The target was the RNA polymerase sigma factor NccH from Alcaligenes xylosoxydans xylosoxydans.

Target sequence: MTDPSVDEALARRAAQGDQYAFGQLVQRHGRALAQAARSFGVPESDVDDIVQDTFIAAWHALDDFDSDKLFRPWLFRIGLNKMRDLRRFRQVRHFLFGAKDIEDAELTSDVPGPEREVSARLELAKIMQVLNRLDLASREIIILTSFVGMSHPEAAMALGTSAKAVESRVARARAKLTALLQSSQV

Starting minibinder sequence: GPTIREKIAALDFALFMVKAMAALGVMSYKSLILILEFIIDQLKALLDDPEISDDDREEAQSLLEEAEDFREAVQNAYDSEDGDDDGNFRPRR

In silico complex, binder last:
Amino acid sequence: MTDPSVDEALARRAAQGDQYAFGQLVQRHGRALAQAARSFGVPESDVDDIVQDTFIAAWHALDDFDSDKLFRPWLFRIGLNKMRDLRRFRQVRHFLFGAKDIEDAELTSDVPGPEREVSARLELAKIMQVLNRLDLASREIIILTSFVGMSHPEAAMALGTSAKAVESRVARARAKLTALLQSSQV
Amino acid sequence: GPTIREKIAALDFALFMVKAMAALGVMSYKSLILILEFIIDQLKALLDDPEISDDDREEAQSLLEEAEDFREAVQNAYDSEDGDDDGNFRPRR
Repeated sequence: MTDPSVDEALARRAAQGDQYAFGQLVQRHGRALAQAARSFGVPESDVDDIVQDTFIAAWHALDDFDSDKLFRPWLFRIGLNKMRDLRRFRQVRHFLFGAKDIEDAELTSDVPGPEREVSARLELAKIMQVLNRLDLASREIIILTSFVGMSHPEAAMALGTSAKAVESRVARARAKLTALLQSSQV
Repeated sequence: GPTIREKIAALDFALFMVKAMAALGVMSYKSLILILEFIIDQLKALLDDPEISDDDREEAQSLLEEAEDFREAVQNAYDSEDGDDDGNFRPRR
């Protein structure tokens, strides 16, 4: 997890016009925003643009940032709003390294190789399917808490709800994920 | 077919995703190890590709270290639990 006290210090400097400090915030949070966008189903061709647009909006809204509050949840609230506007889920086709099927592979139980690779790709595909089956609220809570690594109070700030509501939503999302993964693993 | 950079980005997202699902406690040890070994093997293959750029090599190497560290953590947790329950990774760390 990124050190929050550094973020608030950089944000304070950036609010005073320090573009170098803002550049450090971009470096610290850009990857997590990109991965969140992918998890929301933002098309890959739009991921860099949505991340850039989020930081541009954040730059212009820094006067509204309360430096006594947490920067990361504030930033992700801006990003989530943009992601909701552009959400179109696409399965990452290149996740399986192309479209070529393993049509003629002969598998033996004793040889490591294609069978294990096929099994791993199937497990990864199942995880993507399960994430896609979650309703928007459940997917948002999973992305903020597990993918981005926010605490429940931080996620509550990002979503404009209570930490207790976040805890309940996480528990429900976990139960849904467990049920869907168990049915797919058979 | 996908470029080396596209493969690295896909493996980066796969590692990110499986770590997040593991943190939720919804992944079995077997599934975690299977996926992590696949990610590691693919990253090693990319590092051996003569077409890899210096920047892509640096990124792939960093991802490999992250994946190997996580695989070791999962293996250590599995060994500590004897692996005789329902087989799910318990992420309280």

All structures and binding effects here were computed, not measured, and may be mistaken.

After the substitutions Phe13Leu and Val26Ile, the binder showed a predicted loss in affinity relative to the starting design, which remained the template, the best design so far. In the binder's first helix, Phe13 had rested against target Arg38, Ser39 and Met128; leucine kept Ser39 and reached target Phe95 but gave up the others. In the following loop, Ile26 kept target Leu181 and traded Thr178 for Arg174 and Leu177. Losing the broad aromatic ring may have mattered, though the paired changes could not be separated.

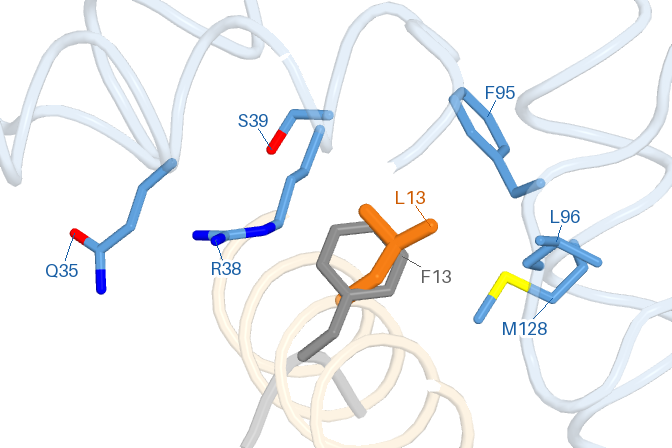
Phe13Leu, with the old side chain in gray, the new one in orange, and target residues including Arg38, Ser39, Phe95 and Met128 in blue. Throughout, dashed lines are the polar contacts of just the one model drawn; some don't hold up in repeat predictions, and the text doesn't count them.

Engineered into the template, Ala10Phe and Met27Phe probably loosened predicted binding, and neither was kept. Binder position 10 only grazed the target, at Phe95 as alanine and at Leu124 as phenylalanine. In the binder's loop, Phe27 retained methionine's contact with target Ile127 and added Leu181. However, binder Met21 left target Leu177, and binder Ser31 lost its hydrogen bond to target Glu123, so the extra bulk may have unsettled neighboring contacts.

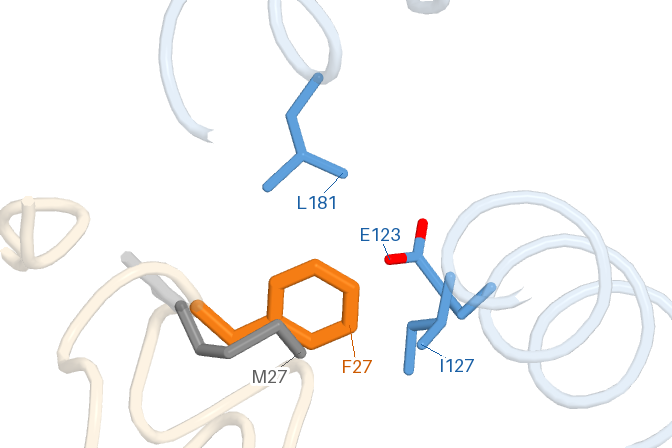
Met27Phe beside target Glu123, Ile127 and Leu181.

In models of the complex, the Ala20Phe and Ser28Asn mutant bound less favorably than the template. Ala20, in the binder's first helix, had sat against target Ser146 and Phe147. The ring also reached target Ile142 and Leu177, but the binder shifted, and its Leu24 and Met21 lost their respective contacts with those residues. Binder Asn28, in the loop, merely brushed target Val186. A large side chain at position 20 seemed to compete with its own neighbors for space.

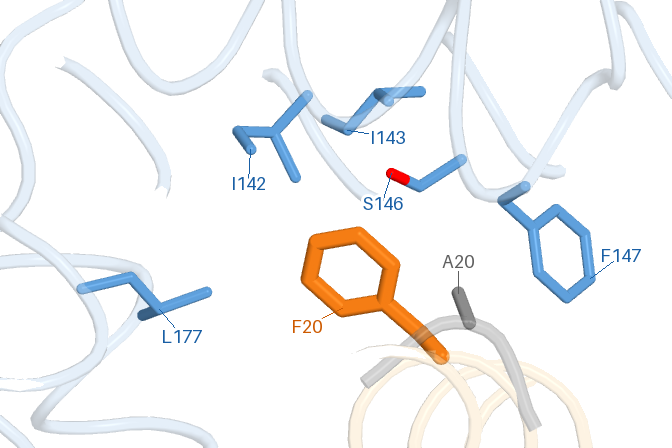
Ala20Phe among target Ile142, Ser146, Phe147 and Leu177.

With Leu24Gln and Gln42Val, computed affinity fell below the template's. Binder Leu24 had lain against target Ile142, Ser146 and Arg174, with a backbone hydrogen bond to Arg174. The mutant sat differently, its Gln24 meeting target Gln182 and hydrogen bonding to Gln185. In the second helix, binder position 42 exchanged a faint contact with target Glu117 for packing against Phe95. Polar glutamine was plausibly a poor replacement for leucine beside the nonpolar target Ile142.

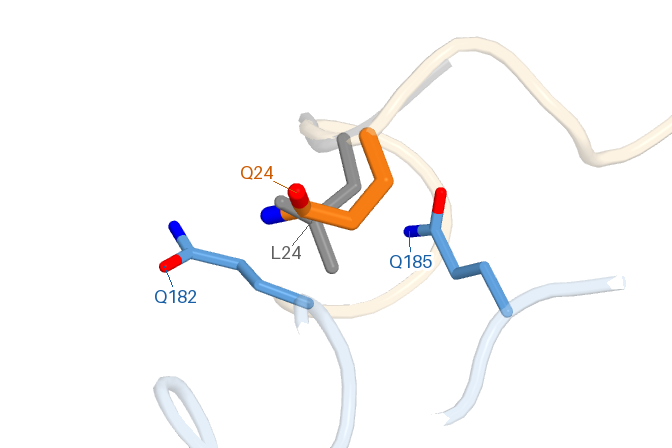
Leu24Gln near target Gln182 and Gln185, with the old binder laid onto the new pose.

Introducing Met21Val and Leu34Ile roughly preserved predicted binding, and the template stayed unchanged. Binder Met21 had reached target Ile127 and Leu177, whereas the shorter valine met Phe147. In the binder's second helix, Ile34 held on to target Ser119 and Ala120 but not Arg116. Both substitutions kept hydrophobic character, which may explain why the pair was tolerated.

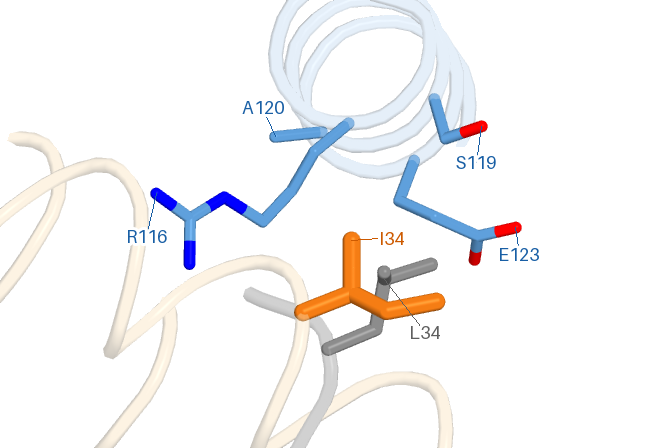
Leu34Ile alongside target Arg116, Ser119, Ala120 and Glu123.

When modelled with the target, the Asp12Leu and Phe38Ile mutant bound far less favorably than the template. Binder Asp12 had formed a salt bridge with target Arg31 and a hydrogen bond to Gln35, which a leucine side chain cannot do. Phe38, in the binder's second helix, had covered target Glu117, Ala120, Arg121 and Leu124. The mutant could not be placed reliably, so its contacts were unknown; it may have lost a support on each helix at once.

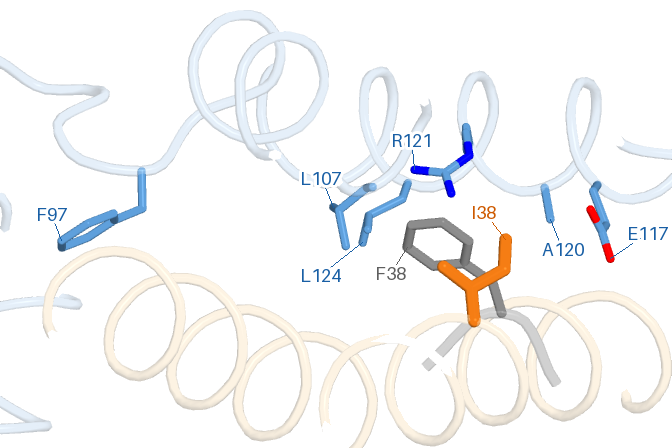
Phe38Ile with target residues including Glu117, Ala120, Arg121 and Leu124.

After Phe13Asn and Phe38Lys, the binder showed a large predicted loss in affinity. The original rings had lain against the target's nonpolar Met128 and Leu124, respectively, and each also against an arginine. No trustworthy arrangement emerged for the mutant. A small amide and a flexible, charged chain were presumably poor replacements for flat hydrophobic surfaces, although the share of each was unknown.

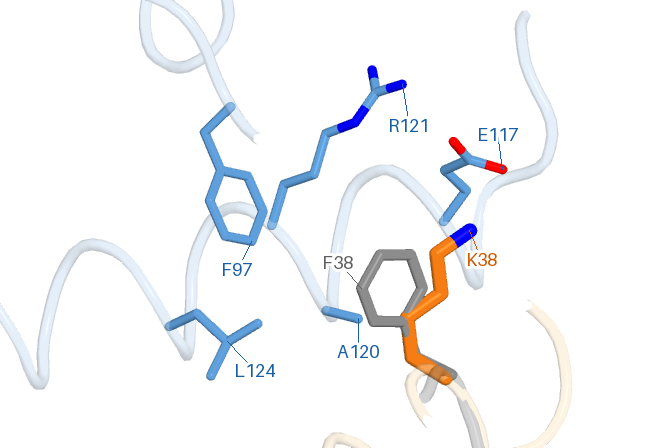
Phe38Lys with target Phe97, Glu117, Ala120, Arg121 and Leu124.

Built into the template, Phe16Ala and Ala20Pro probably weakened modelled binding and were set aside. Binder Phe16 had touched target Gln35 and Phe147, and alanine retained only Gln35. Binder Pro20 met target Ser146 and Phe147, just as alanine had. The lost aromatic contact was one possible cost. Another was strain in the first helix, since proline lacks the backbone hydrogen used in helical hydrogen bonding.

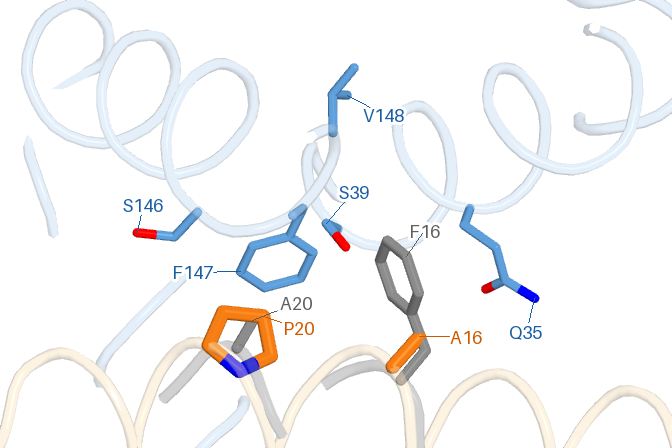
Phe16Ala and Ala20Pro near target Gln35, Ser146, Phe147 and Val148.

In the computed complex, the Ala23Asp and Phe38Tyr mutant bound more favorably than the template and replaced it. Ala23, late in the binder's first helix, had no lasting partner, while aspartate hydrogen bonded to target Ser146, whose hydroxyl suits a carboxylate. Binder Tyr38 preserved the ring's packing against target Glu117, Ala120, Arg121 and Leu124. The pair thus added a polar contact while retaining aromatic coverage, a likely basis for the gain.

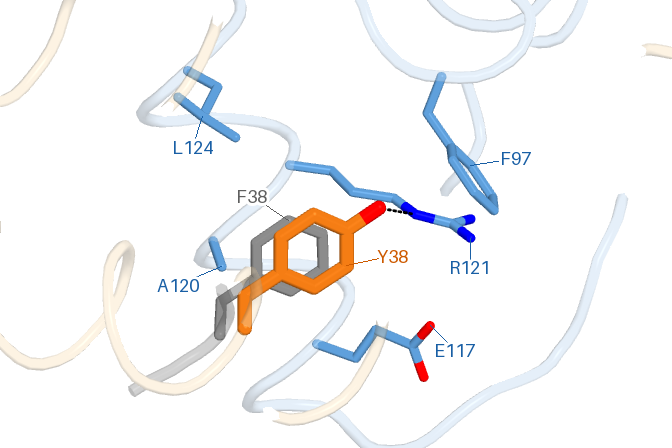
Phe38Tyr with target Phe97, Glu117, Ala120, Arg121 and Leu124.

Following Ala9Thr and Ala10Glu, predicted affinity rose slightly, and both were carried forward. Binder position 9 went from no stable contact to skimming target Arg38 and Glu44. Binder Ala10 had only brushed a target loop at Phe95 and Phe97; glutamate lay against Leu96 and Phe97 there and hydrogen bonded to their backbone. Even a hydrophobic loop offers polar backbone groups, and reaching them may have helped.

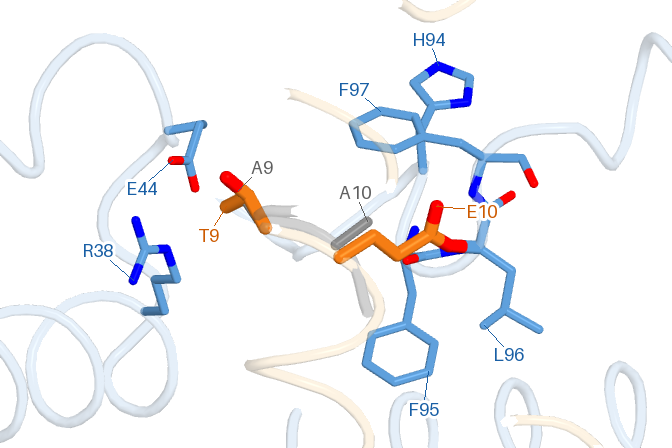
Ala9Thr and Ala10Glu near target Arg38, Glu44, Phe95, Leu96 and Phe97.

Placed in this template, Leu34Asp and Glu37Trp slightly loosened computed binding. Binder Asp34 still touched target Arg116 but lost leucine's contacts with Ser119 and Ala120. Binder Glu37 had made a salt bridge with target Arg116, whereas tryptophan found no consistent partner. Either loss along the second helix could have contributed, and the large ring offered no evident compensation.

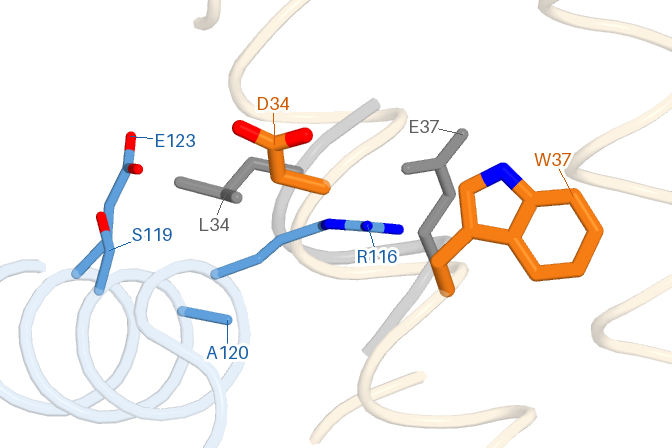
Leu34Asp and Glu37Trp beside target Arg116, Ser119, Ala120 and Glu123.

The Phe13Asn and Leu34Lys mutant bound less favorably than the template in the models. Binder Asn13 retained target Arg38 but gave up Ser39, Phe95 and Met128, and binder Glu10 no longer rested on target Leu96 and Phe97. Binder Lys34 left target Arg116 while gaining a hydrogen bond to Ser119 and a salt bridge with Glu123. These polar additions apparently did not make up for the lost packing.

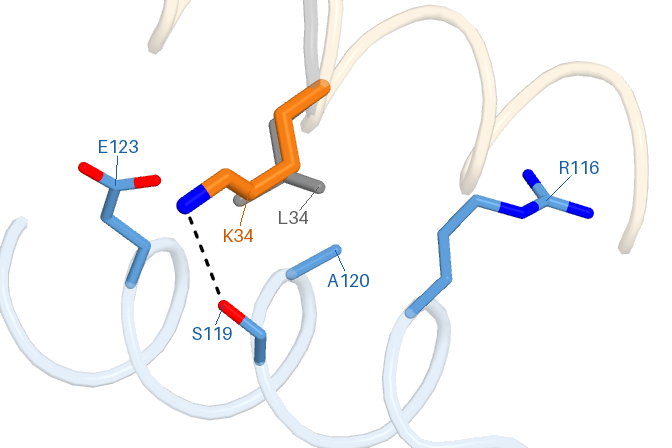
Leu34Lys alongside target Arg116, Ser119, Ala120 and Glu123.

After Ala20Gly and Ile35Val, the binder showed a gain in predicted affinity and became the new template. Its Gly20 only skimmed target Ser146 and Phe147, where alanine had pressed against them. In its second helix, Val35 met target Glu123 and Leu124, as isoleucine had. No new contact explained the gain. Smaller residues may have let the helices settle more comfortably, consistent with the results for phenylalanine and proline at position 20.

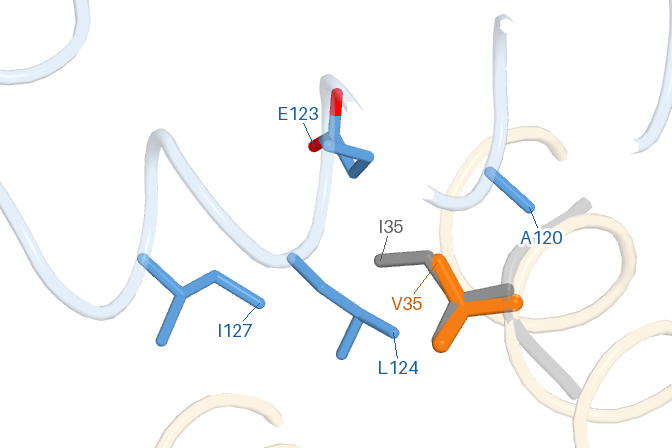
Ile35Val among target Ala120, Glu123, Leu124 and Ile127.

Added to the template, Glu37Asp and Asp86Gly left expected binding about the same, and the mutant was not adopted. The shorter binder Asp37 lost the salt bridge with target Arg116, while binder loop position 86 had no persistent target contact in either form. That bridge therefore seemed dispensable here, although a new hydrogen bond from binder Gln42 to target Glu117 may have offset its loss.

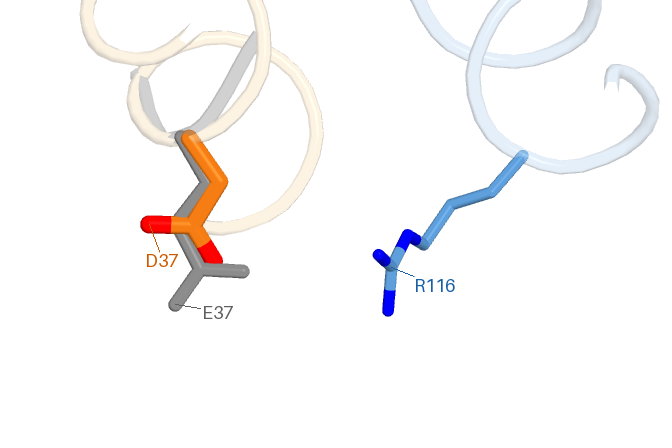
Glu37Asp beside target Arg116.

In the predicted complex, the Asp12His and Ala14Met mutant bound less favorably than the template. Binder His12 hydrogen bonded to target Arg31 but lacked aspartate's salt bridge there and its hydrogen bonding to target Gln35. Binder Met14 kept alanine's contact with target Leu124 and added Phe95 and Phe97. Losing the negative charge was a plausible cause, in line with the Asp12Leu mutant, though neither substitution was tested alone.

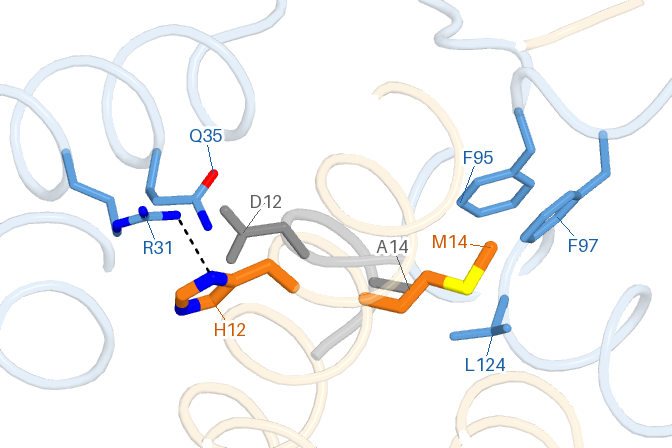
Asp12His and Ala14Met with target Arg31, Gln35, Phe95, Phe97 and Leu124.

With Ala14Leu and Glu37Asp, modelled affinity improved slightly, and both entered the template. Binder Leu14 presented a larger nonpolar side chain to target Leu124, and this time binder Asp37 kept the salt bridge with target Arg116. Binder Tyr38 also gained a hydrogen bond to target Arg121, and binder Phe13 reached target Val92. Since Glu37Asp had appeared in a neutral pair, leucine was the likelier contributor, but it was not isolated.

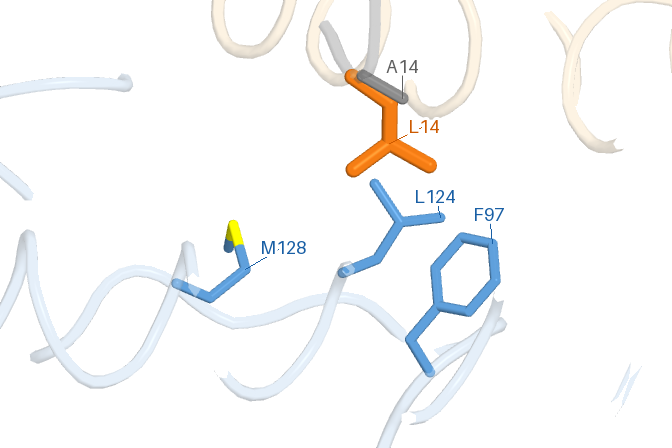
Ala14Leu near target Phe97, Leu124 and Met128.

Engineered into that template, Glu6Ile and Ser31Arg approximately preserved predicted binding and were not retained. Binder position 6 had no regular target partner before or after. In the binder's second helix, Arg31 replaced serine's hydrogen bond to target Glu123 with a salt bridge, but also approached the positive target Lys126. That repulsion, along with binder Glu10 losing hold of target Phe95 and Leu96, may have cancelled any benefit.

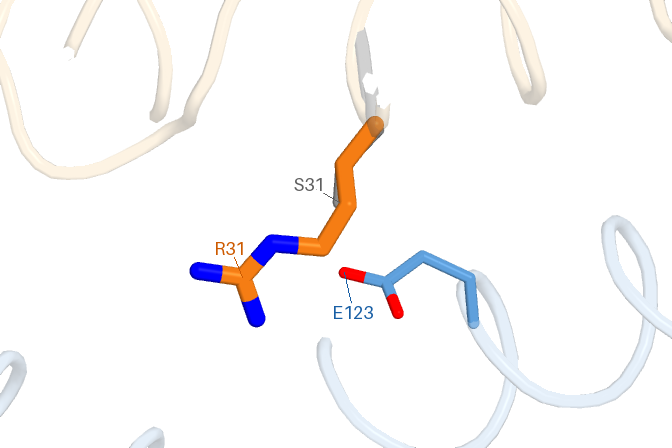
Ser31Arg beside target Glu123.

The best design overall carried Ala9Thr, Ala10Glu, Ala14Leu, Ala20Gly, Ala23Asp, Ile35Val, Glu37Asp and Phe38Tyr. It was predicted to bind far better than the starting design, with a confidently modelled interface.

Final sequence: GPTIREKITELDFLLFMVKGMADLGVMSYKSLILVLDYIIDQLKALLDDPEISDDDREEAQSLLEEAEDFREAVQNAYDSEDGDDDGNFRPRR

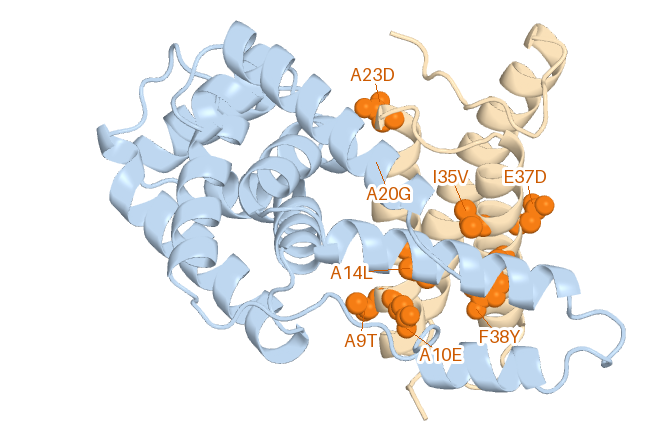
The whole final complex, with the target in pale blue, the binder in pale orange and side chains that differ from the start as orange spheres.

The predictions favored a hydrophobic face spread across the binder's first two helices, although paired substitutions left each positional preference an inference. Aromatic rings were preferred at binder position 13, against target Arg38, Ser39 and Met128, and at 38, against target Ala120, Arg121 and Leu124, and probably at 16, beside target Phe147. Binder Leu14, Met17, Met21, Leu24, Leu34 and Val35 supplied further packing over a surface that included target Ala120, Leu124, Ile127, Ile142 and Phe147. Conservative hydrophobic changes were tolerated at binder positions 21 and 34, while position 20 fared best as glycine.

Around this face, the models favored acidic side chains with specific partners: binder Asp12 with target Arg31 and Gln35, binder Asp23 with target Ser146, and binder Glu10 with the backbone of target Leu96. The bridge from binder position 37 to target Arg116 seemed less important. The predictions argued against removing the rings at binder positions 13 and 38, losing the charge at 12, placing bulk or proline at 20, and making 24 or 34 polar.